The binder covered a surface near the C-terminus of shikimate kinase from Desulfonatronospira, made up of an exposed β-strand, the helices on either side of it and the adjoining loops. All structures and binding outcomes described here were computed, and none was measured.

Target sequence: MSQNKEKKILQQSTCLILIGMPGSGKSTLGRILCADRRCAWVDTDYLIQAWWGMPLQAVLDHLGLEGFLDAEAELVSSINLHQAVISTGGSVVYRPRAMQHLGSLGRIVYLRAGLEVISKRISDARDRGMAVQKGFSLEQVYRQRRPLYEKYAQLVLDTDKKSPEQCVEVLRQWQKLKN

Starting sequence of the 68-residue minibinder: MKSKFGPLGAYLGPVENPEEEFEEMKKEFEEFAKDPENKEYLKLIDEVVFRLDKEDKSVQIRLVAKSD

Modelled complex:
């Protein structure tokens, strides 16, 4: 098998990594993207739950915030996937080693939405586990995390201003471009 | 060895010489933007952000898609 054929296959098999706040559209867009790309969809929050054998909030309660962030980073750093859409937990950006590993798997997209939209979606979901410093408001978490999402993002999409179909089209065009 | 850059967006850190990497990243974007196919894609982009952090020794190019 020629090296050129192998290089083309590997270039087409890079992952698409979605980061952003809970409620930014990572699950919805992840589902649509994997269907469009005909590839697997992996949600790292589900991997954490499967690894510990309990709901995400229970993992957080047992480990505490810092322990959860370390466990999340360790699990994420162990993933070796190709041509997958990877939806990540909102707190993954707190550990540079996790983000460095994700960047080695593929291209990182920040799904951005305004605080008002995030707040409404989280309120509607009720009782979801979120890795948050005790005593922090949603606004404080949002403002703390946004520069971290921007720090690691290669592309930023405003999911509260574009339909899912519009987001898919921007991403499809982006992925066709050669480095 | 990872693909360390691309005019499609990149984050590199920490690097040994962040100022040199930053200048290289800008030059690579200029070449990227000359290609007609890439120019067409850039019509979908509202901002191209270049960031140099000397304390963190990191460099970044980030694309921000248009809102509409």
């Amino acid at each position: 098998m020629s090296q050129n054929k192998e290089k083309k296959i590997l270039q087409q098999s890079t992952c698409l990594i979605l980061i952003g706040m809970p409620g930014s559209g990572k699950s919805t867009l992840g589902r649509i993207l994997c269907a469009d790309r005909r590839c697997a969809w992996v949600d790292t929050d589900y991997l954490i739950q499967a690894w510990w054998g309990m709901p995400l909030q229970a993992v957080l309660d047992h480990l505490g915030l810092e322990g959860f962030l370390d466990a999340e980073a360790e699990l994420v750093s162990s993933i070796n996937l190709h041509q997958a859409v990877i939806s990540t937990g909102g707190s993954v950006v707190y550990r540079p080693r996790a983000m460095q590993h994700l960047g080695s798997l593929g291209r990182i997209v920040y799904l951005r939405a305004g605080l008002e939209v995030i707040s409404k979606r989280i309120s509607d979901a009720r009782d979801r586990g979120m890795a948050v410093q005790k005593g922090f408001s949603l606004e404080q978490v949002y403002r703390q995390r946004r520069p971290l999402y921007e720090k690691y993002a290669q592309l930023v999409l405003d999911t509260d201003k574009k339909s899912p179909e519009q987001c898919v089209e921007v991403l499809r065009q982006w992925q066709k471009l050669k480095n | 060895m990872k693909s360390k850059f691309g005019p499609l967006g990149a984050y590199l850190g920490p690097v040994e010489n962040p100022e040199e990497e930053f200048e290289e990243m800008k030059k690579e974007f200029e070449e990227f933007a000359k290609d007609p196919e890439n120019k067409e894609y850039l019509k979908l982009i509202d901002e191209v952000v270049f960031r140099l952090d000397k304390e963190d020794k990191s460099v970044q190019i980030r694309l921000v898609a248009k809102s509409d």

In the starting model, the binder's third strand paired with the target's exposed strand, Leu63 and Ala65 making backbone hydrogen bonds to the stretch from target Gln154 to Val156. On one side, binder Tyr11, Asp56, Gln60 and Arg62 gathered around the helix end at target Glu150, Lys151 and Tyr152. On the other, binder Leu8, Phe32, Tyr41 and Leu44 covered target Gln173, Trp174 and Leu177. At each step, a script edited the best binder so far, called the parent.

In step 1, the F5E edit was predicted to be neutral for binding. Binder Phe5, in the N-terminal loop, had no stable partner, and the glutamate only grazed target Asn179. Binder Leu44 lost its contact with target Gln173 at no evident cost. The starting design remained the parent.

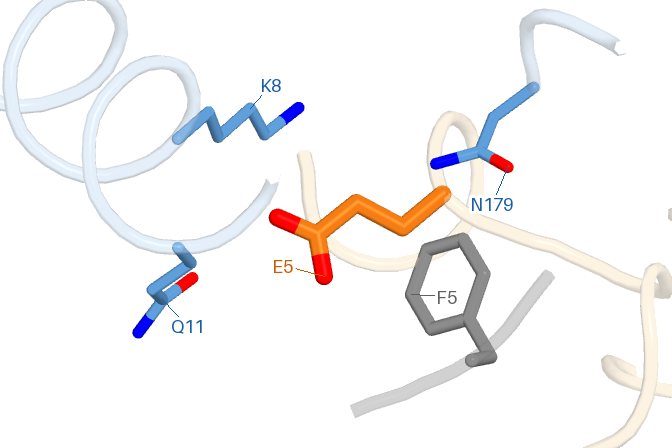
F5E, with the old binder overlaid on the new pose, showing the old side chain in gray, the new one in orange and target Lys8, Gln11 and Asn179 in blue. These views use one predicted model apiece and draw its polar contacts as dashes; only those that persist from model to model count as bonds in the text.

Following A65I in step 2, the binder was expected to hold the target less tightly. This third-strand position kept its backbone pairing with target Val156, and isoleucine added packing against target Leu155, Leu157 and Val170. Binder Tyr41, however, lost contact with target Gln173. The branched side chain may have crowded the interface despite its added hydrophobic contact, and alanine was retained.

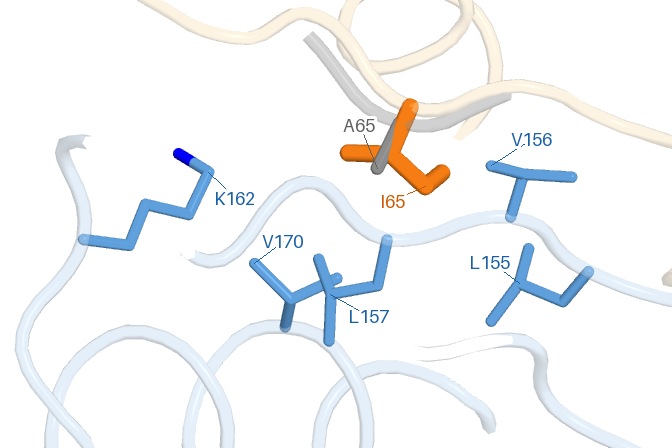
A65I beside target Leu155, Val156, Leu157 and Val170.

Step 3, Y41F, gave a better predicted binder. In the binder's second helix, phenylalanine lay against target Gln173, Trp174 and Leu177, just as tyrosine had. The contacts therefore did not explain the gain, although a largely nonpolar patch may suit a ring with no hydroxyl to desolvate. This variant became the parent.

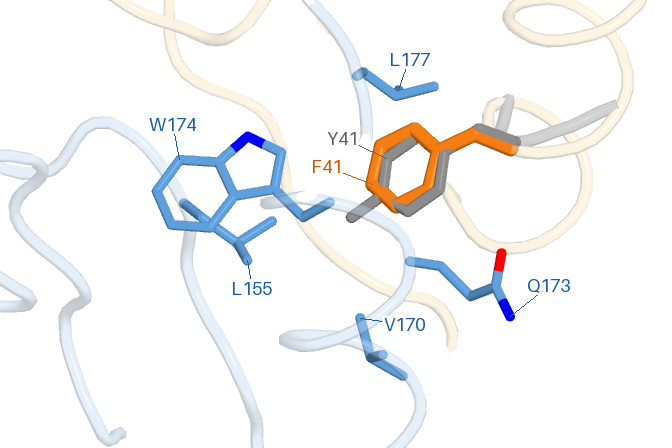
Y41F beside target Gln173, Trp174 and Leu177.

In step 4, the variant carrying F41L and Q60K was classed as strongly affinity-lowering in the prediction. Binder Leu41 reached the same target residues as the phenylalanine. In the binder's third strand, Gln60 had hydrogen-bonded to the backbone of target Glu150, Lys151 and Ala153, whereas lysine bonded only to Ala153 and rested against Lys151 and Tyr152. New contacts from binder Leu44 and Ala65 to target Val170 did not compensate. This step alone could not apportion the loss, and both edits were dropped.

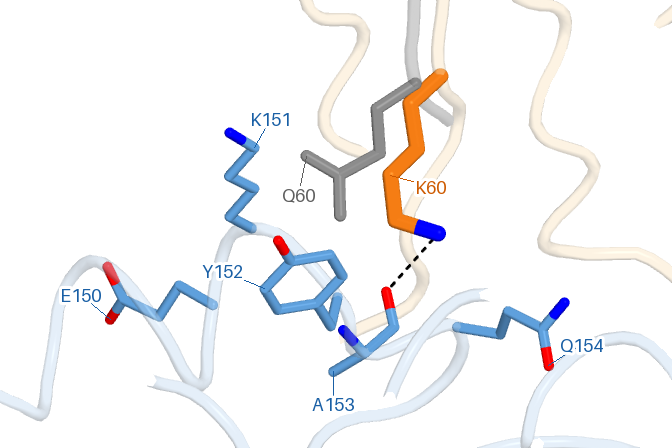
Q60K beside target Glu150 through Gln154.

The D56L edit in step 5 was predicted to hurt binding severely. Asp56, in a binder loop, had formed a salt bridge with target Lys151, while leucine merely brushed target Pro96, Lys151 and Tyr152. Binder Gln60 also stopped packing against Lys151, suggesting that the aspartate both complemented the lysine's charge and helped position it. The parent was unchanged.

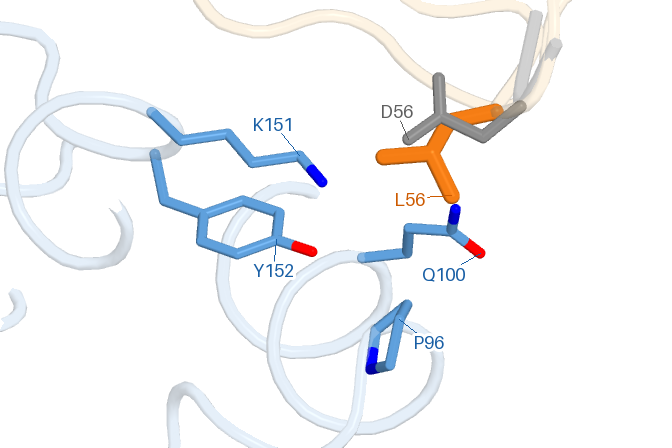
D56L near target Pro96, Lys151 and Tyr152, with the old binder overlaid on the new pose.

After Q60K alone in step 6, the binder was modelled as binding less tightly, and the edit was discarded. Lysine still lay against target Lys151 but made none of glutamine's backbone hydrogen bonds, and it brought a positive charge near another. The loss was smaller than in step 4, implying that F41L had added to the damage there.

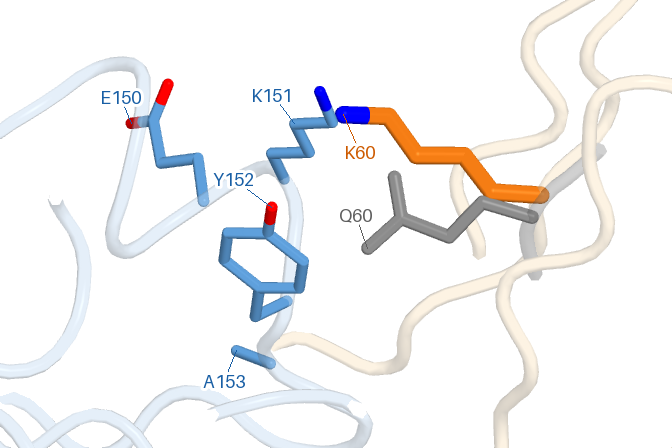
Q60K beside target Glu150, Lys151, Tyr152 and Ala153.

Step 7, Q60W, yielded a worse binder by prediction. Tryptophan preserved the contact with target Lys151 but not the hydrogen bonds to the helix end. A large ring apparently could not replace the amide, so Gln60 stayed in the binder.

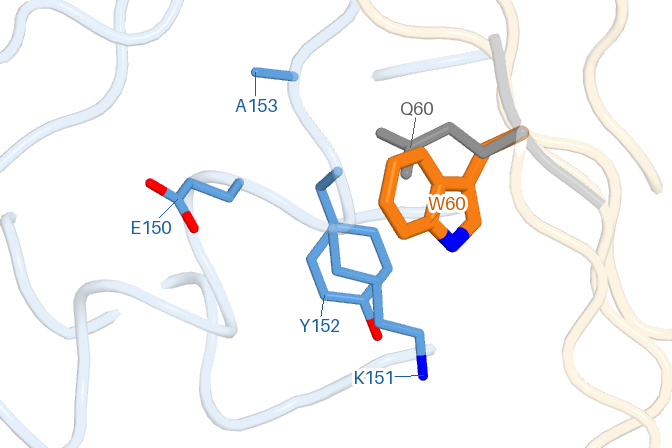
Q60W beside target Glu150 through Ala153.

The Q60F variant of step 8 was computed to be affinity-lowering and was set aside. Phenylalanine, which has no side-chain hydrogen-bond donor, made only glancing contact with target Lys151. The lysine, tryptophan and phenylalanine results together suggested that glutamine's value lay in satisfying the backbone groups left exposed where the target helix ended.

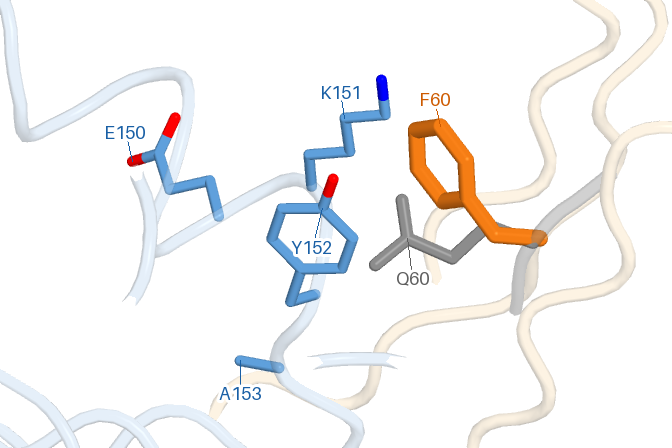
Q60F beside target Glu150 through Ala153.

In step 9, the I61S edit greatly impaired predicted binding and was rejected. Binder Ile61, in the third strand, had scarcely reached target Ala153 and Gln154, yet the serine variant could not be placed reliably on the target. Direct contacts did not account for this. Isoleucine favors β-structure and may have supported the binder's own core, holding the strand in shape for pairing.

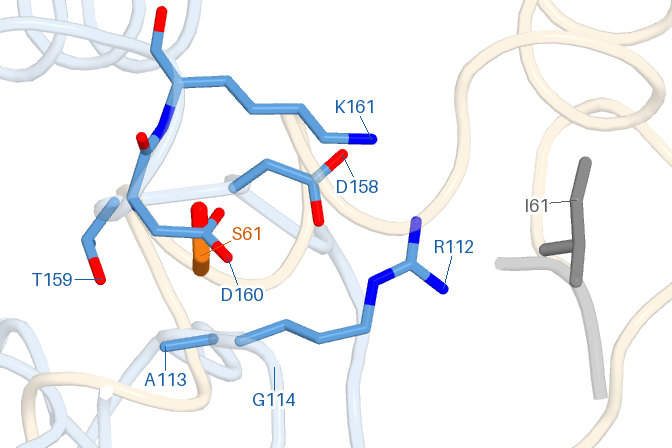
The I61S variant overlaid on the parent's pose, with target Arg112, Asp158 and Lys161 among the residues drawn.

Following L8T in step 10, the binder was expected to bind more tightly. Leu8, in the binder's N-terminal loop, had rested against target Trp174, Leu177 and Asn179. Threonine kept the backbone hydrogen bond to Trp174 and the contact with Leu177, and added a hydrogen bond to target Arg107. Binder Phe5 also settled against target Thr14, Gly106 and Arg107. A small side chain offering both a hydroxyl and a methyl seemed to suit this partly polar rim, and the parent now carried Y41F and L8T.

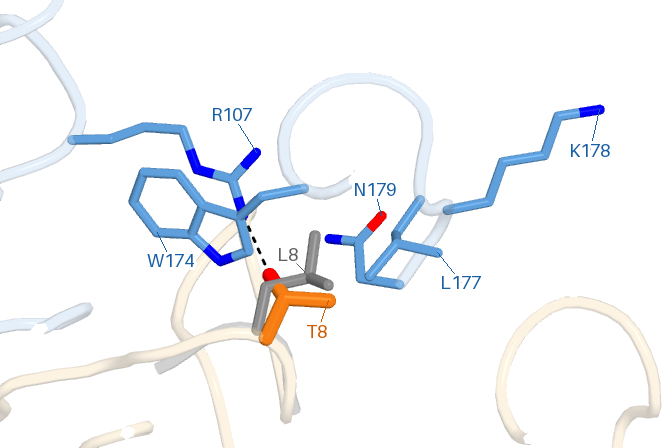
L8T beside target Arg107, Trp174, Leu177 and Asn179.

Step 11, Y11F with Q60V, produced a far worse predicted binder. Tyr11, in the binder's first strand, had touched target Lys151 and Tyr152, but phenylalanine kept only Tyr152. Binder Val60 lacked glutamine's hydrogen bonds and hardly reached Lys151, and binder Leu44 parted from target Gln173. Both edits thinned the contacts around the same lysine, though their shares of the loss could not be separated. Neither was kept.

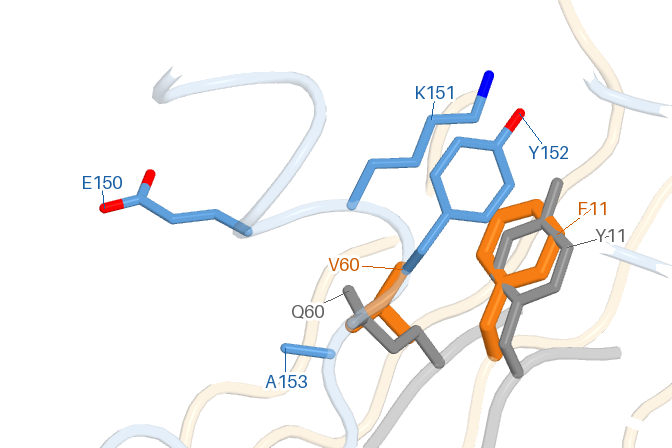
Q60V and Y11F beside target Glu150 through Ala153.

The I61N variant of step 12 was predicted to be strongly affinity-lowering and was abandoned. As with serine, no dependable bound arrangement emerged, although the original isoleucine had little contact with the target. A second polar replacement behaving this way strengthened the inference that position 61 served the binder's own fold.

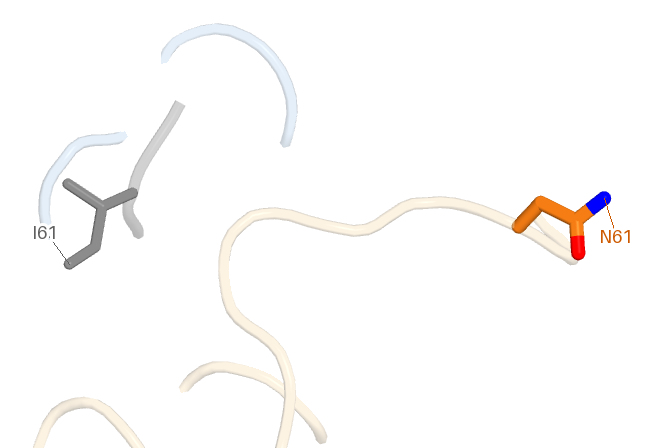
The I61N variant overlaid on the parent's pose, with no target residue near enough to be drawn.

In step 13, the R62Q edit was computed to hurt binding greatly. Arg62, in the binder's third strand, had hydrogen-bonded to the backbone of target Glu150 and lain across Glu150, Ala153 and Val156. Glutamine bonded to the backbone of both Glu150 and Ala153 but packed only against Val156. Binder Gln60 and Ser67 lost packing against target Lys151 and Lys161, respectively, while binder Phe5 gained a backbone hydrogen bond to target Asn179. Arginine was retained, its length and its charge near Glu150 probably outweighing the added hydrogen bonds.

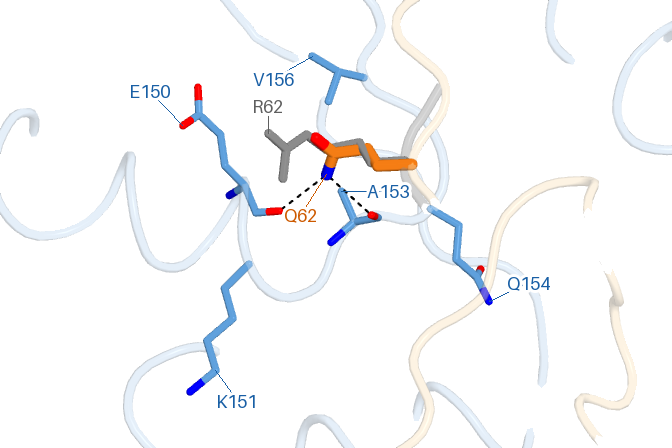
R62Q beside target Glu150, Ala153 and Val156.

With D56Y and D68N in step 14, the binder was expected to bind far less tightly, and the parent stood. Binder Tyr56 found no lasting contact to replace the salt bridge with target Lys151. At the binder's C-terminus, Asp68 had only skimmed target Lys161 and Lys162, and asparagine skimmed these and Gln166. The lost salt bridge was a plausible cause in light of D56L, but neither edit was tested alone.

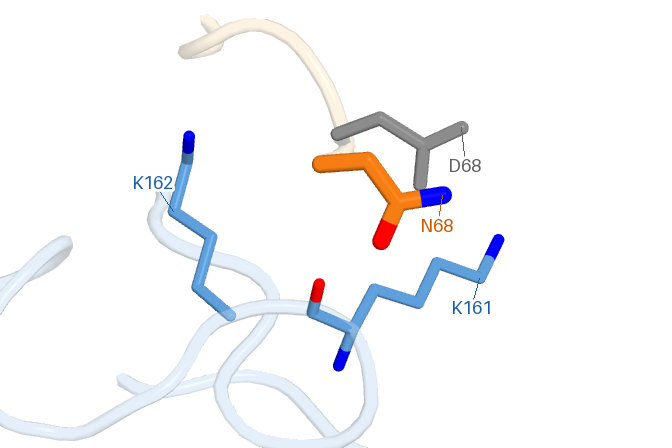
D68N beside target Lys161 and Lys162.

Step 15, F5E on the current parent, brought essentially no change in predicted binding and was not carried forward. Unlike in step 1, binder Phe5 now had contacts to lose, with target Thr14, Gly106 and Arg107. Glutamate exchanged them for a faint touch on target Asn179, which suggested that this packing contributed little.

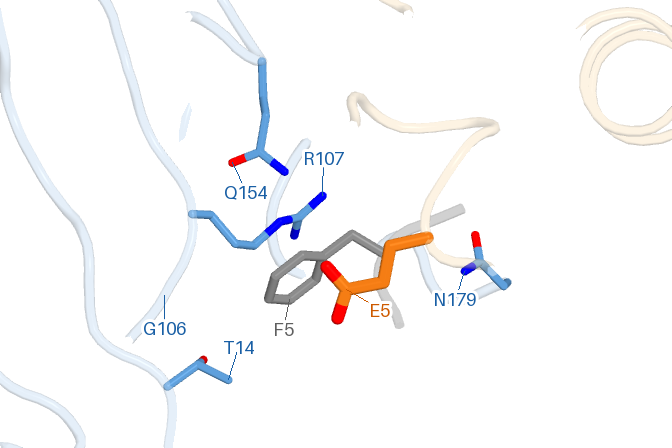
F5E with target Thr14, Gly106, Arg107 and Asn179.

In step 16, the variant combining L63I and S67P was modelled as affinity-lowering. Binder Ile63 preserved the backbone pairing with target Gln154 and Val156 and added contact with Leu155. In the binder's C-terminal loop, Pro67 stayed against target Lys161 but lacked serine's hydrogen bond to Asp158. That missing bond, proline's rigidity or the branching at position 63 could each have contributed, and both edits were dropped.

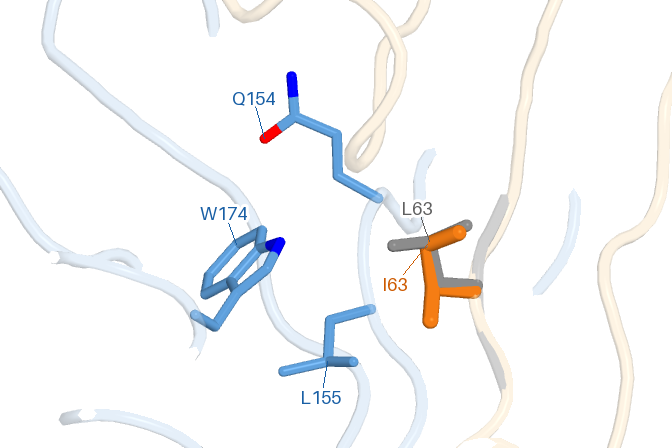
L63I beside target Gln154, Leu155 and Trp174.

The L63I and V64H edits of step 17 were together predicted to hurt binding severely. Binder Ile63 again reached target Leu155, and His64 sat against target Val156 as valine had. Binder Thr8 gained a hydrogen bond to target Asn179, while binder Phe5 left target Thr14 and Gly106. The larger, more polar histidine may have been a poor partner for Val156, but its effect was not isolated from that of L63I. The parent was kept.

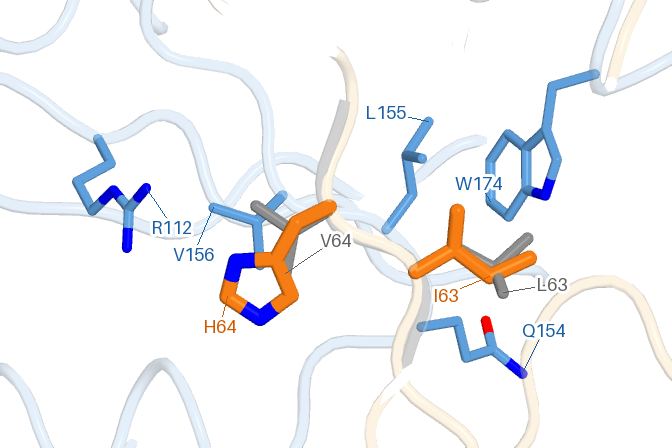
L63I and V64H beside target Gln154, Leu155, Val156 and Trp174.

Following F5Y and L63M in step 18, the binder was predicted to bind more tightly, and both edits were adopted. Binder Tyr5 gave up phenylalanine's contacts with target Thr14, Gly106 and Arg107, while Met63 kept leucine's backbone pairing. The binder's N-terminal loop engaged target Asn179 instead, through hydrogen bonds from Ser3 and Thr8 and packing from Pro7. Binder Gly9 lost its backbone hydrogen bond to target Gln154, and binder Arg62 its contact with target Val156. The gain may have come from the rearranged loop, but it could not be assigned to either edit.

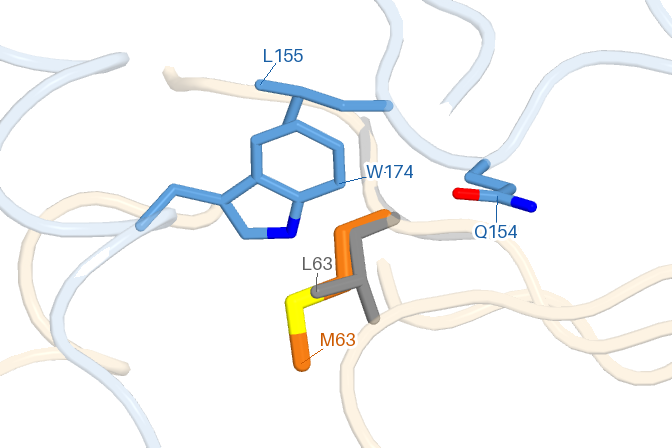
L63M beside target Gln154, Leu155 and Trp174.

This variant, carrying F5Y, L8T, Y41F and L63M, was the best design overall. It was predicted to bind far better than the starting design, and its interface was modelled with confidence.

Final sequence: MKSKYGPTGAYLGPVENPEEEFEEMKKEFEEFAKDPENKEFLKLIDEVVFRLDKEDKSVQIRMVAKSD

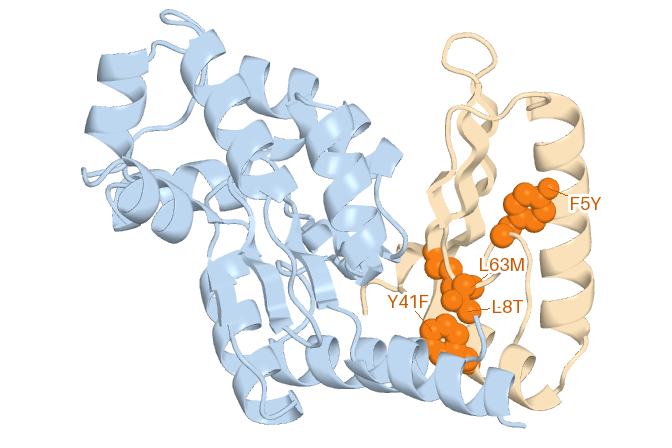
The whole final complex, with the target in pale blue, the binder in pale orange and the side chains that differ from the start as orange spheres.

Taken together, the predictions favored a binder strand paired with target Gln154 and Val156 through the backbone of positions 63 and 65. Along that strand they preferred hydrophobic Ile61, probably for the fold, and small Ala65. Met63, Val64 and the hydrogen-bonding Ser67 belonged to the best binder, but those positions were varied only alongside others. At the target's helix end around Lys151, the favored binder side chains were an acid at 56 for the salt bridge, a glutamine amide at 60 for the exposed backbone and a long, positive arginine at 62, with Tyr11 packed alongside. Near target Trp174 and Leu177, they were a nonpolar aromatic ring at 41 and a small hydroxyl-bearing residue at 8 that could reach target Arg107. Binder position 5 was tolerant. The predictions disfavored polar residues at 61, added bulk at 65 and any tested exchange of the polar contacts at 56 and 60 for hydrophobic surface or positive charge.